Researcher: What surface does this nanobody cover on its target, a phosphotransferase from Gammaproteobacteria?

Target: MCLWQRVVEADERRIALQAFDHVDAAHPLRHRDRLHAVHLAEYGAQAMAVHGGLLGQAAGLAPRPGLLVALRGVTLHRDRIDDLDGPLDGEAELLVDSDTGAQYAFVIRHAGDVIAEGRAAVIHP

Starting nanobody: QLQLVESGGGLVQAGGSMRLSCAASRNIHILFNGWHRQAPGKQRELVAKIWTRSPDYADSVKGRFTISRDNTKNTVYLQMNSLKVEDTAVYYCAALSGDGLETYWGQGTQVTVSS

This is the structural model for those sequences.
Amino acid sequence: MCLWQRVVEADERRIALQAFDHVDAAHPLRHRDRLHAVHLAEYGAQAMAVHGGLLGQAAGLAPRPGLLVALRGVTLHRDRIDDLDGPLDGEAELLVDSDTGAQYAFVIRHAGDVIAEGRAAVIHP
Amino acid sequence: QLQLVESGGGLVQAGGSMRLSCAASRNIHILFNGWHRQAPGKQRELVAKIWTRSPDYADSVKGRFTISRDNTKNTVYLQMNSLKVEDTAVYYCAALSGDGLETYWGQGTQVTVSS
């Protein structure tokens, strides 16, 4: 299950993505007909995962497994997101990349306004 | 479905030059283009790649090969200079789509470098 529908740009250190289905009444993370902003942390973590996957695809390498181990400094600027007309715009930037793991900063925006930000870390077992 | 078509391969003498082209069958959102090669008895290897603005190369081809993209023609190129016999291989282009996150491959074009 991928929360992001489109990758807008990517390079070795950064990814920009869009999501469009947060307004969908059938969205699997809805609770009592709302999509709560706490789920933006998972959007951030998945942005990291998508970027790592793309780097592997671009290099022609076997997928390197990763286990999300931390979400840090997560700030939410809204309570819900199902009422936001237009795409969610996500960015993740690779801060640390090593043989044992990676750390990213992420930011999620709607209509130019930051609605969530934080950091995510993965280890490679 | 998207098709990638390589062209420009053939026979060339060592020290010569050749340009490969890879044309996409339709205009799509491309995040990444790459050129891979596979020599007889060897595994396929990435020799050149380009994201939005940042080309990069395998050590064995740095300074000799150049990847470039012409978005108006939906075409990526590999300019190969100072060719060596060890550059003999089938060359494949790849494209990674931002809309489906699928990697598309061309059919391959043979490059043969004679001494």

Modeller: It covers a strand and adjoining loop that mix hydrophobic and charged residues, plus a largely hydrophobic stretch of helix. Every structure and outcome here is computed by structure prediction, with no binding measured. Numbering is sequential along each chain, not an antibody scheme.

Researcher: Does the nanobody candidate His29Trp/Leu101Ile bind less well than the start, our baseline?

Modeller: Yes, far less well, by prediction. In CDR1, His29 hydrogen-bonds to the backbone of target Val7 and Val8. In CDR3, Leu101 rests against target Val7 and Leu54. The candidate has no reliable pose, and neither mutation can be blamed alone.

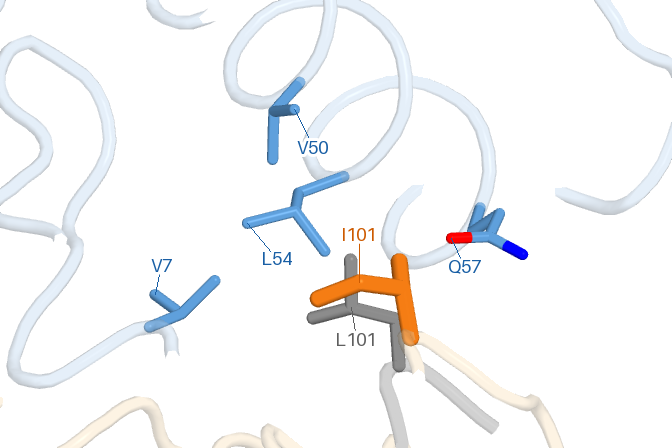
Leu101Ile, with the old side chain gray, the new one orange, and target Val7, Val50, Leu54 and Gln57 blue. Only one of the repeated predictions is pictured each time, with dashes for its possible hydrogen bonds; only those that persist from model to model count as bonds in the text.

Researcher: Would His29Asp/Leu31Val/Trp51Phe be a step backward?

Modeller: Yes, predicted binding worsens. Besides His29, this changes Leu31, which touches target Val7 and Glu9, and CDR2's Trp51, which spans the target's strand, loop and helix. The new placement is uncertain, so contacts cannot identify the cause.

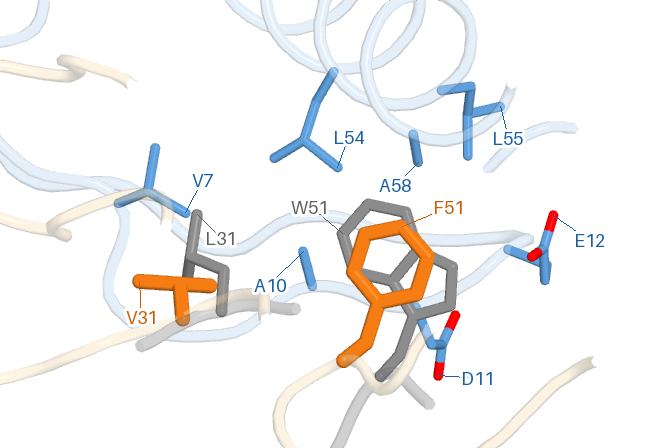
Trp51Phe and Leu31Val with target Val7, Ala10, Glu12 and Leu54.

Researcher: How does Asp99Tyr fare against the baseline?

Modeller: It fares far worse in the model. Asp99 in CDR3 only grazes target Arg6, yet tyrosine leaves no dependable pose. Perhaps this loop cannot accommodate a large ring.

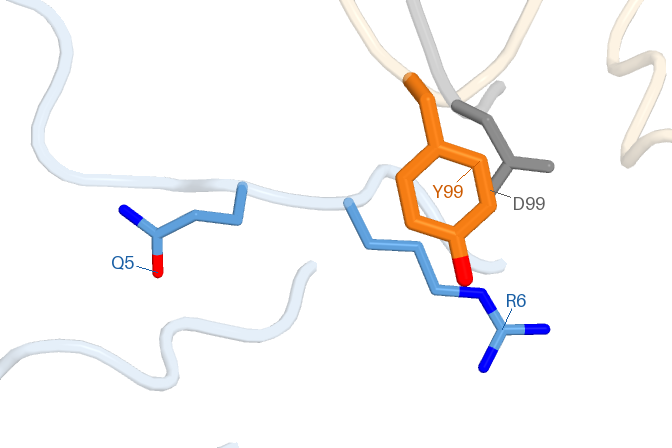
Asp99Tyr with target Gln5 and Arg6.

Researcher: Is Leu31Val alone beneficial, detrimental or neutral?

Modeller: Beneficial, by prediction, and it becomes the baseline. Valine keeps the contact with target Val7 and gives up Glu9. Binder Thr52 now meets target Glu9 and forms a backbone hydrogen bond with Ala10, while binder Leu96 reaches target Ala58. The shorter side chain may let CDR2 settle against the strand.

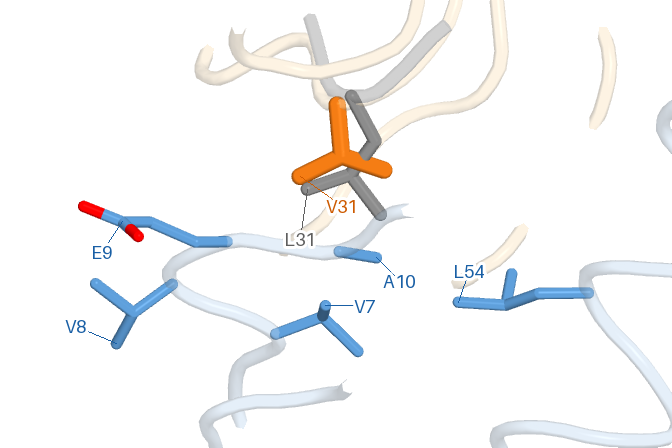
Leu31Val with target Val7, Glu9, Ala10 and Leu54.

Researcher: Would ordering Ser54Lys give me a better binder?

Modeller: No, a roughly equivalent one is expected, so the baseline stays. Binder Ser54 in CDR2 just brushes target Asp11, and lysine finds no lasting contact despite its complementary charge.

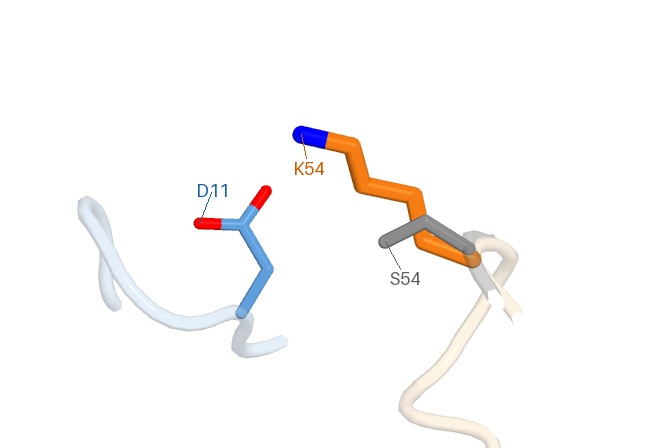
Ser54Lys with target Asp11.

Researcher: Does Trp51Arg/Ser54His/Thr103Asp bind less well than the baseline?

Modeller: Yes, predicted binding is much weaker. Trp51 lies against target Ala10, Asp11, Glu12, Leu54, Leu55 and Ala58, and CDR3's Thr103 hydrogen-bonds to target Gln57. Arginine may suit that partly hydrophobic site poorly, but three mutations and an unsettled pose leave the cause open.

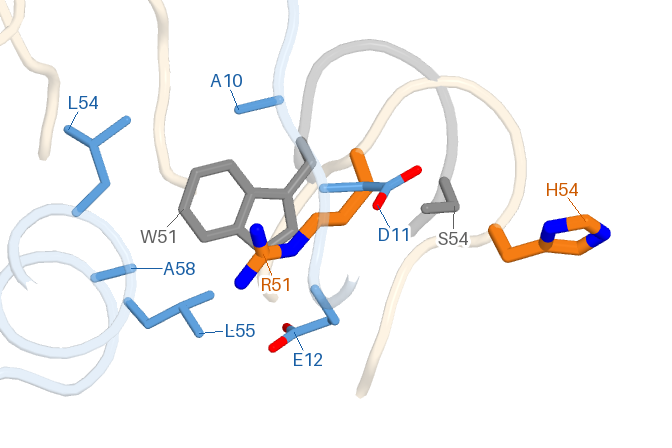
Trp51Arg and Ser54His, laid onto the earlier design's pose, with target Asp11, Glu12, Leu54 and Leu55.

Researcher: Would Gly98Asn set this binder back?

Modeller: Yes, modelled binding worsens sharply. Gly98 in CDR3 hydrogen-bonds backbone to backbone with target Val7, and the asparagine candidate cannot be placed reliably. Glycine's small size or flexibility probably permits that close approach.

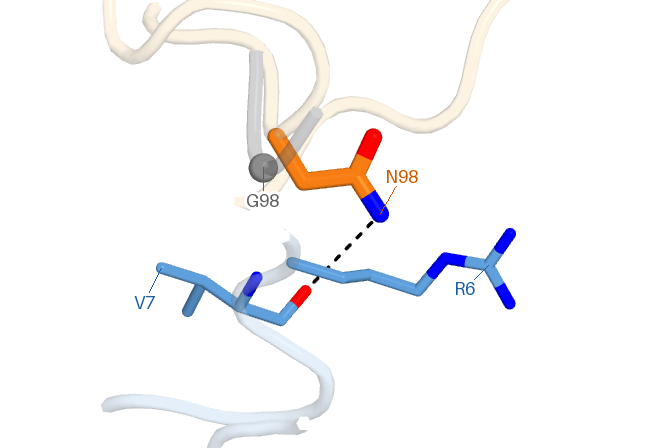
Gly98Asn with target Arg6 and Val7.

Researcher: How does Leu96Ile/Asp99Ile fare?

Modeller: It is predicted to fare better, and both mutations carry forward. Ile96 in CDR3 keeps target Gln57 and Ala58 and adds Leu54. Asp99, which by now forms a salt bridge with target Arg6, becomes an isoleucine that only skims Gln5 and Arg6. The added helix packing may outweigh that loss, though neither mutation is isolated.

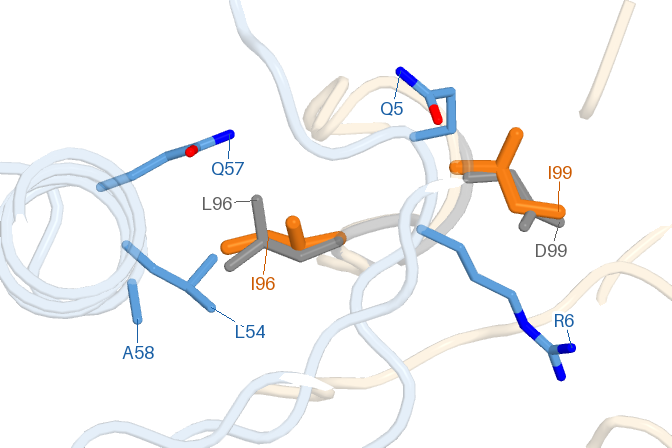
Leu96Ile and Asp99Ile with target Arg6, Leu54, Gln57 and Ala58.

Researcher: Choose one label for Trp51His: beneficial, detrimental or neutral.

Modeller: Strongly detrimental, in the prediction. Histidine keeps target Ala10 and Asp11 but loses the hydrogen bond to Glu12 and all of tryptophan's helix contacts. Binder Asp56 also ends up near the like-charged target Glu12. The smaller, more polar ring seems unable to bridge strand and helix.

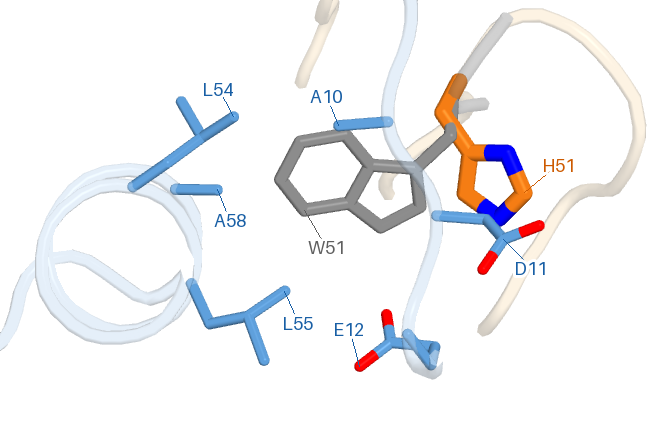
Trp51His with target Ala10, Asp11, Glu12, Leu54, Leu55 and Ala58.

Researcher: Would His29Glu/Phe32Ala/Lys49His give me a better binder?

Modeller: No, a far worse one is expected. Glu29 loses the hydrogen bonds to the target strand, Ala32 loses phenylalanine's contact with target Ala58, and His49 trades a salt bridge with target Glu12 for contact with Ala58. Binder Trp51 and Gly98 lose their hydrogen bonds too, suggesting that the combination loosens the interface broadly.

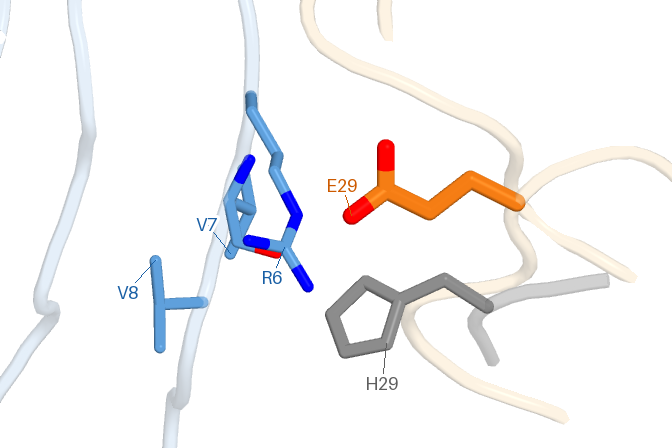
His29Glu with target Arg6, Val7 and Val8.

Researcher: Does Trp51Arg/Ile96Asn/Thr103Asn bind less well?

Modeller: Yes, far less well, as modelled. All three original residues contact the target helix, and no trustworthy pose emerges without them. Making two hydrophobic side chains polar plausibly harms packing around target Leu54 and Ala58.

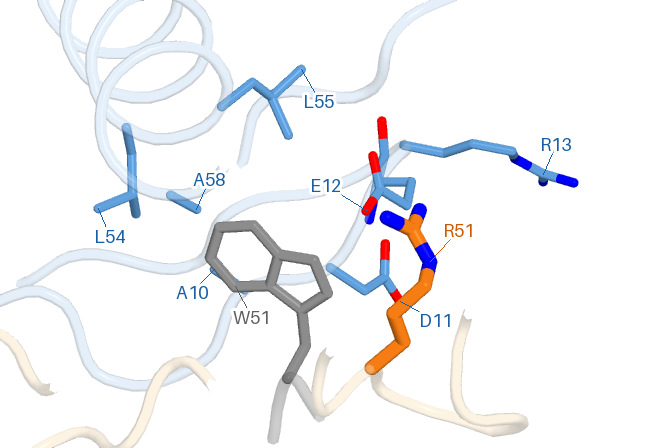
Trp51Arg, laid onto the earlier design's pose, with target Ala10, Glu12, Leu54 and Ala58.

Researcher: Would Gly98Met be a step backward?

Modeller: Yes, predicted binding worsens. Methionine keeps the backbone bond to target Val7 and even packs against it, but binder His29 loses its hold on target Val7 and Val8. As with asparagine, a side chain here may disturb the fit along the strand.

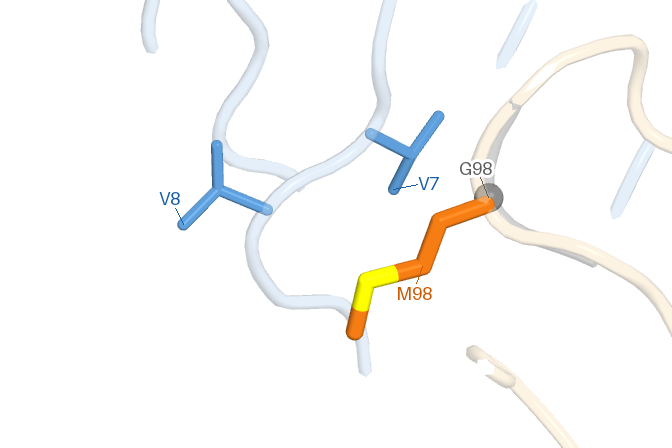
Gly98Met with target Val7 and Val8.

Researcher: How does Phe32Ile/Thr52Ile compare with the baseline?

Modeller: It fares much worse in the prediction. Phe32 touches target Ala58, while Thr52 bonds to the backbone of target Ala10 through both its backbone and its hydroxyl. Losing that hydroxyl may matter, but the pose is uncertain and the mutations come together.

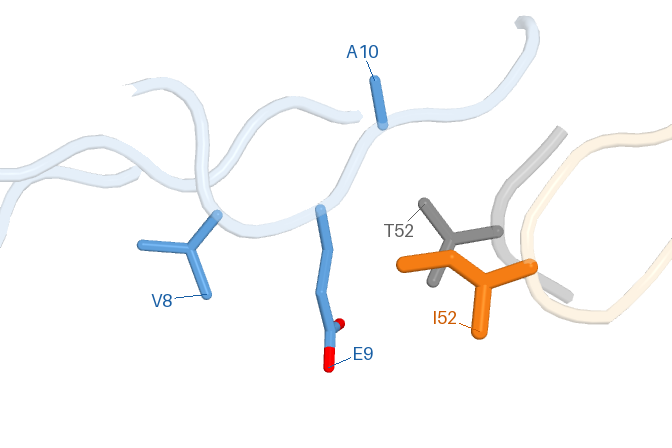
Thr52Ile, laid onto the earlier design's pose, with target Val8, Glu9 and Ala10.

Researcher: Is Val31Ile/Phe32Ala/Trp51Phe beneficial, detrimental or neutral?

Modeller: About neutral, by prediction, so it is not kept. Phe51 covers the same target residues as tryptophan, without the hydrogen bond to Glu12. Ala32 loses target Ala58, but Ile31 gains target Leu54, and binder Leu46 and Lys49 reach the helix. These gains may offset the losses.

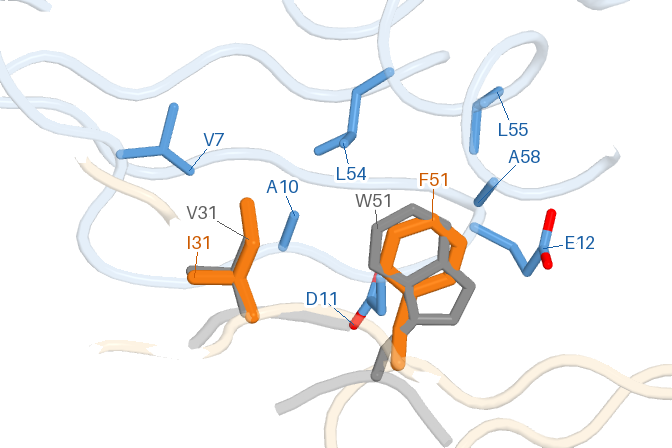
Trp51Phe and Val31Ile with target Val7, Glu12, Leu54 and Ala58.

Researcher: Would ordering Pro55Thr/Asp56Gly/Ile99Asp give me a better binder?

Modeller: Yes, a far better one is predicted, and it becomes the baseline. Asp99 restores the salt bridge with target Arg6, which binder His29 now touches too. Binder positions 55 and 56 make no stable target contact before or after. They may reshape CDR2 or ease repulsion near target Glu12, but no single mutation can take the credit.

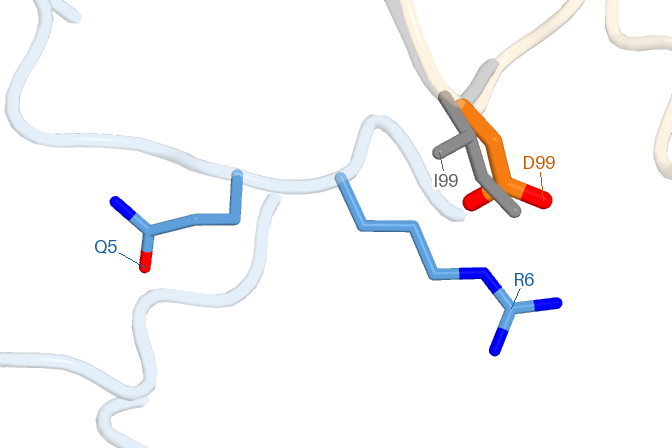
Ile99Asp with target Gln5 and Arg6.

Researcher: Does His29Asn bind less well than that?

Modeller: No, about as well in the model, and the baseline stands. Asparagine keeps the hydrogen bond to the backbone of target Val7 while losing Arg6 and Val8. That one bond may be enough.

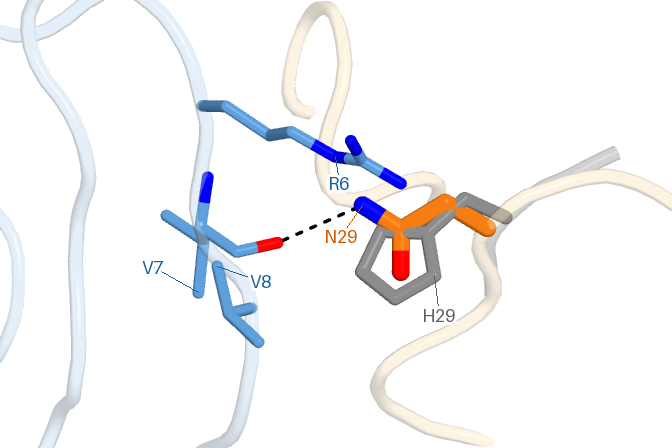
His29Asn with target Arg6, Val7 and Val8.

Researcher: Would Phe32Ala/Arg53Thr be a step backward?

Modeller: No, the prediction is more like standing still, so neither is kept. Ala32 gives up target Ala58, Thr53 lacks arginine's salt bridge with target Glu9, and binder Thr52 loses its bonds to target Ala10. New helix contacts from binder Val31 and Leu46 may compensate, as may removing a positive charge near target Arg14.

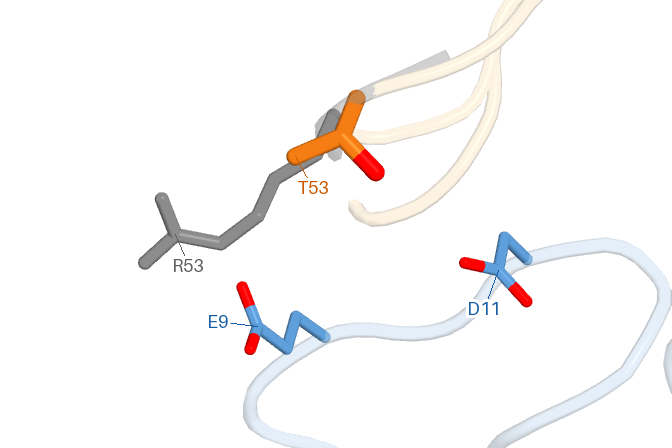
Arg53Thr with target Glu9 and Asp11.

Researcher: How does Arg53Tyr fare?

Modeller: About equally, by prediction, so arginine stays. Tyrosine replaces the salt bridge to target Glu9 with a hydrogen bond and packing, and both it and binder Ser54 bond to target Asp11. This looks like an even exchange.

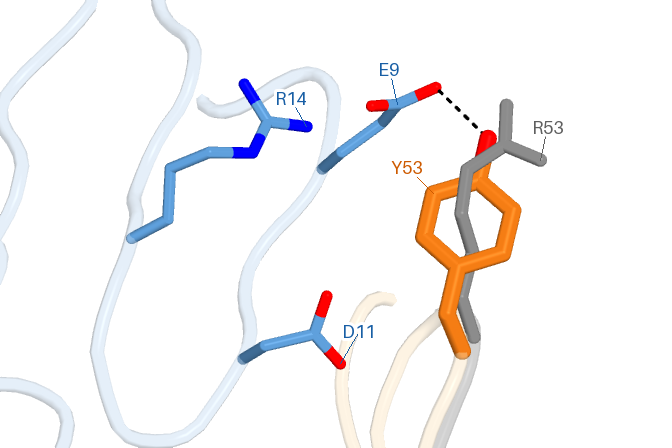
Arg53Tyr with target Glu9, Asp11 and Arg14.

Researcher: Which design ranks best overall?

Modeller: The one carrying Leu31Val/Pro55Thr/Asp56Gly/Leu96Ile, with Asp99 as at the start. It is predicted to bind far better than the starting nanobody, with a confidently modelled interface.

Its sequence: QLQLVESGGGLVQAGGSMRLSCAASRNIHIVFNGWHRQAPGKQRELVAKIWTRSTGYADSVKGRFTISRDNTKNTVYLQMNSLKVEDTAVYYCAAISGDGLETYWGQGTQVTVSS

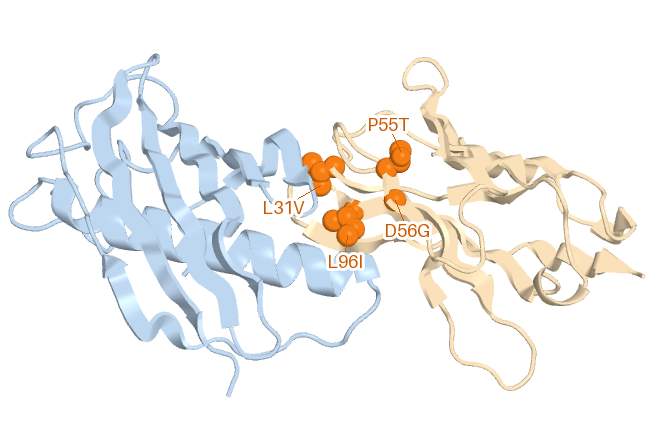
The whole final complex, with the target pale blue, the binder pale orange, and side chains that differ from the start as orange spheres.

Researcher: What does this target want from a binder?

Modeller: Along the target strand, the predictions favor hydrogen bonds to the backbone, supplied by histidine or asparagine at binder position 29, threonine at 52 and glycine at 98. Valine does better than leucine at 31. Against the helix, they favor a large hydrophobic ring at binder position 51, either tryptophan or, in one combination, phenylalanine, supported by Ile96, with Leu101 and Thr103 bonding to target Gln57.

The best design also pairs binder Asp99 with target Arg6 and binder Lys49 with target Glu12, and carries Thr55 and Gly56 just off the interface. Binder Arg53 appears replaceable, as does Phe32 in some combinations. The predictions argue against a side chain at 98, tyrosine at 99, histidine at 51, and combinations that put arginine at 51 or tryptophan or an acid at 29.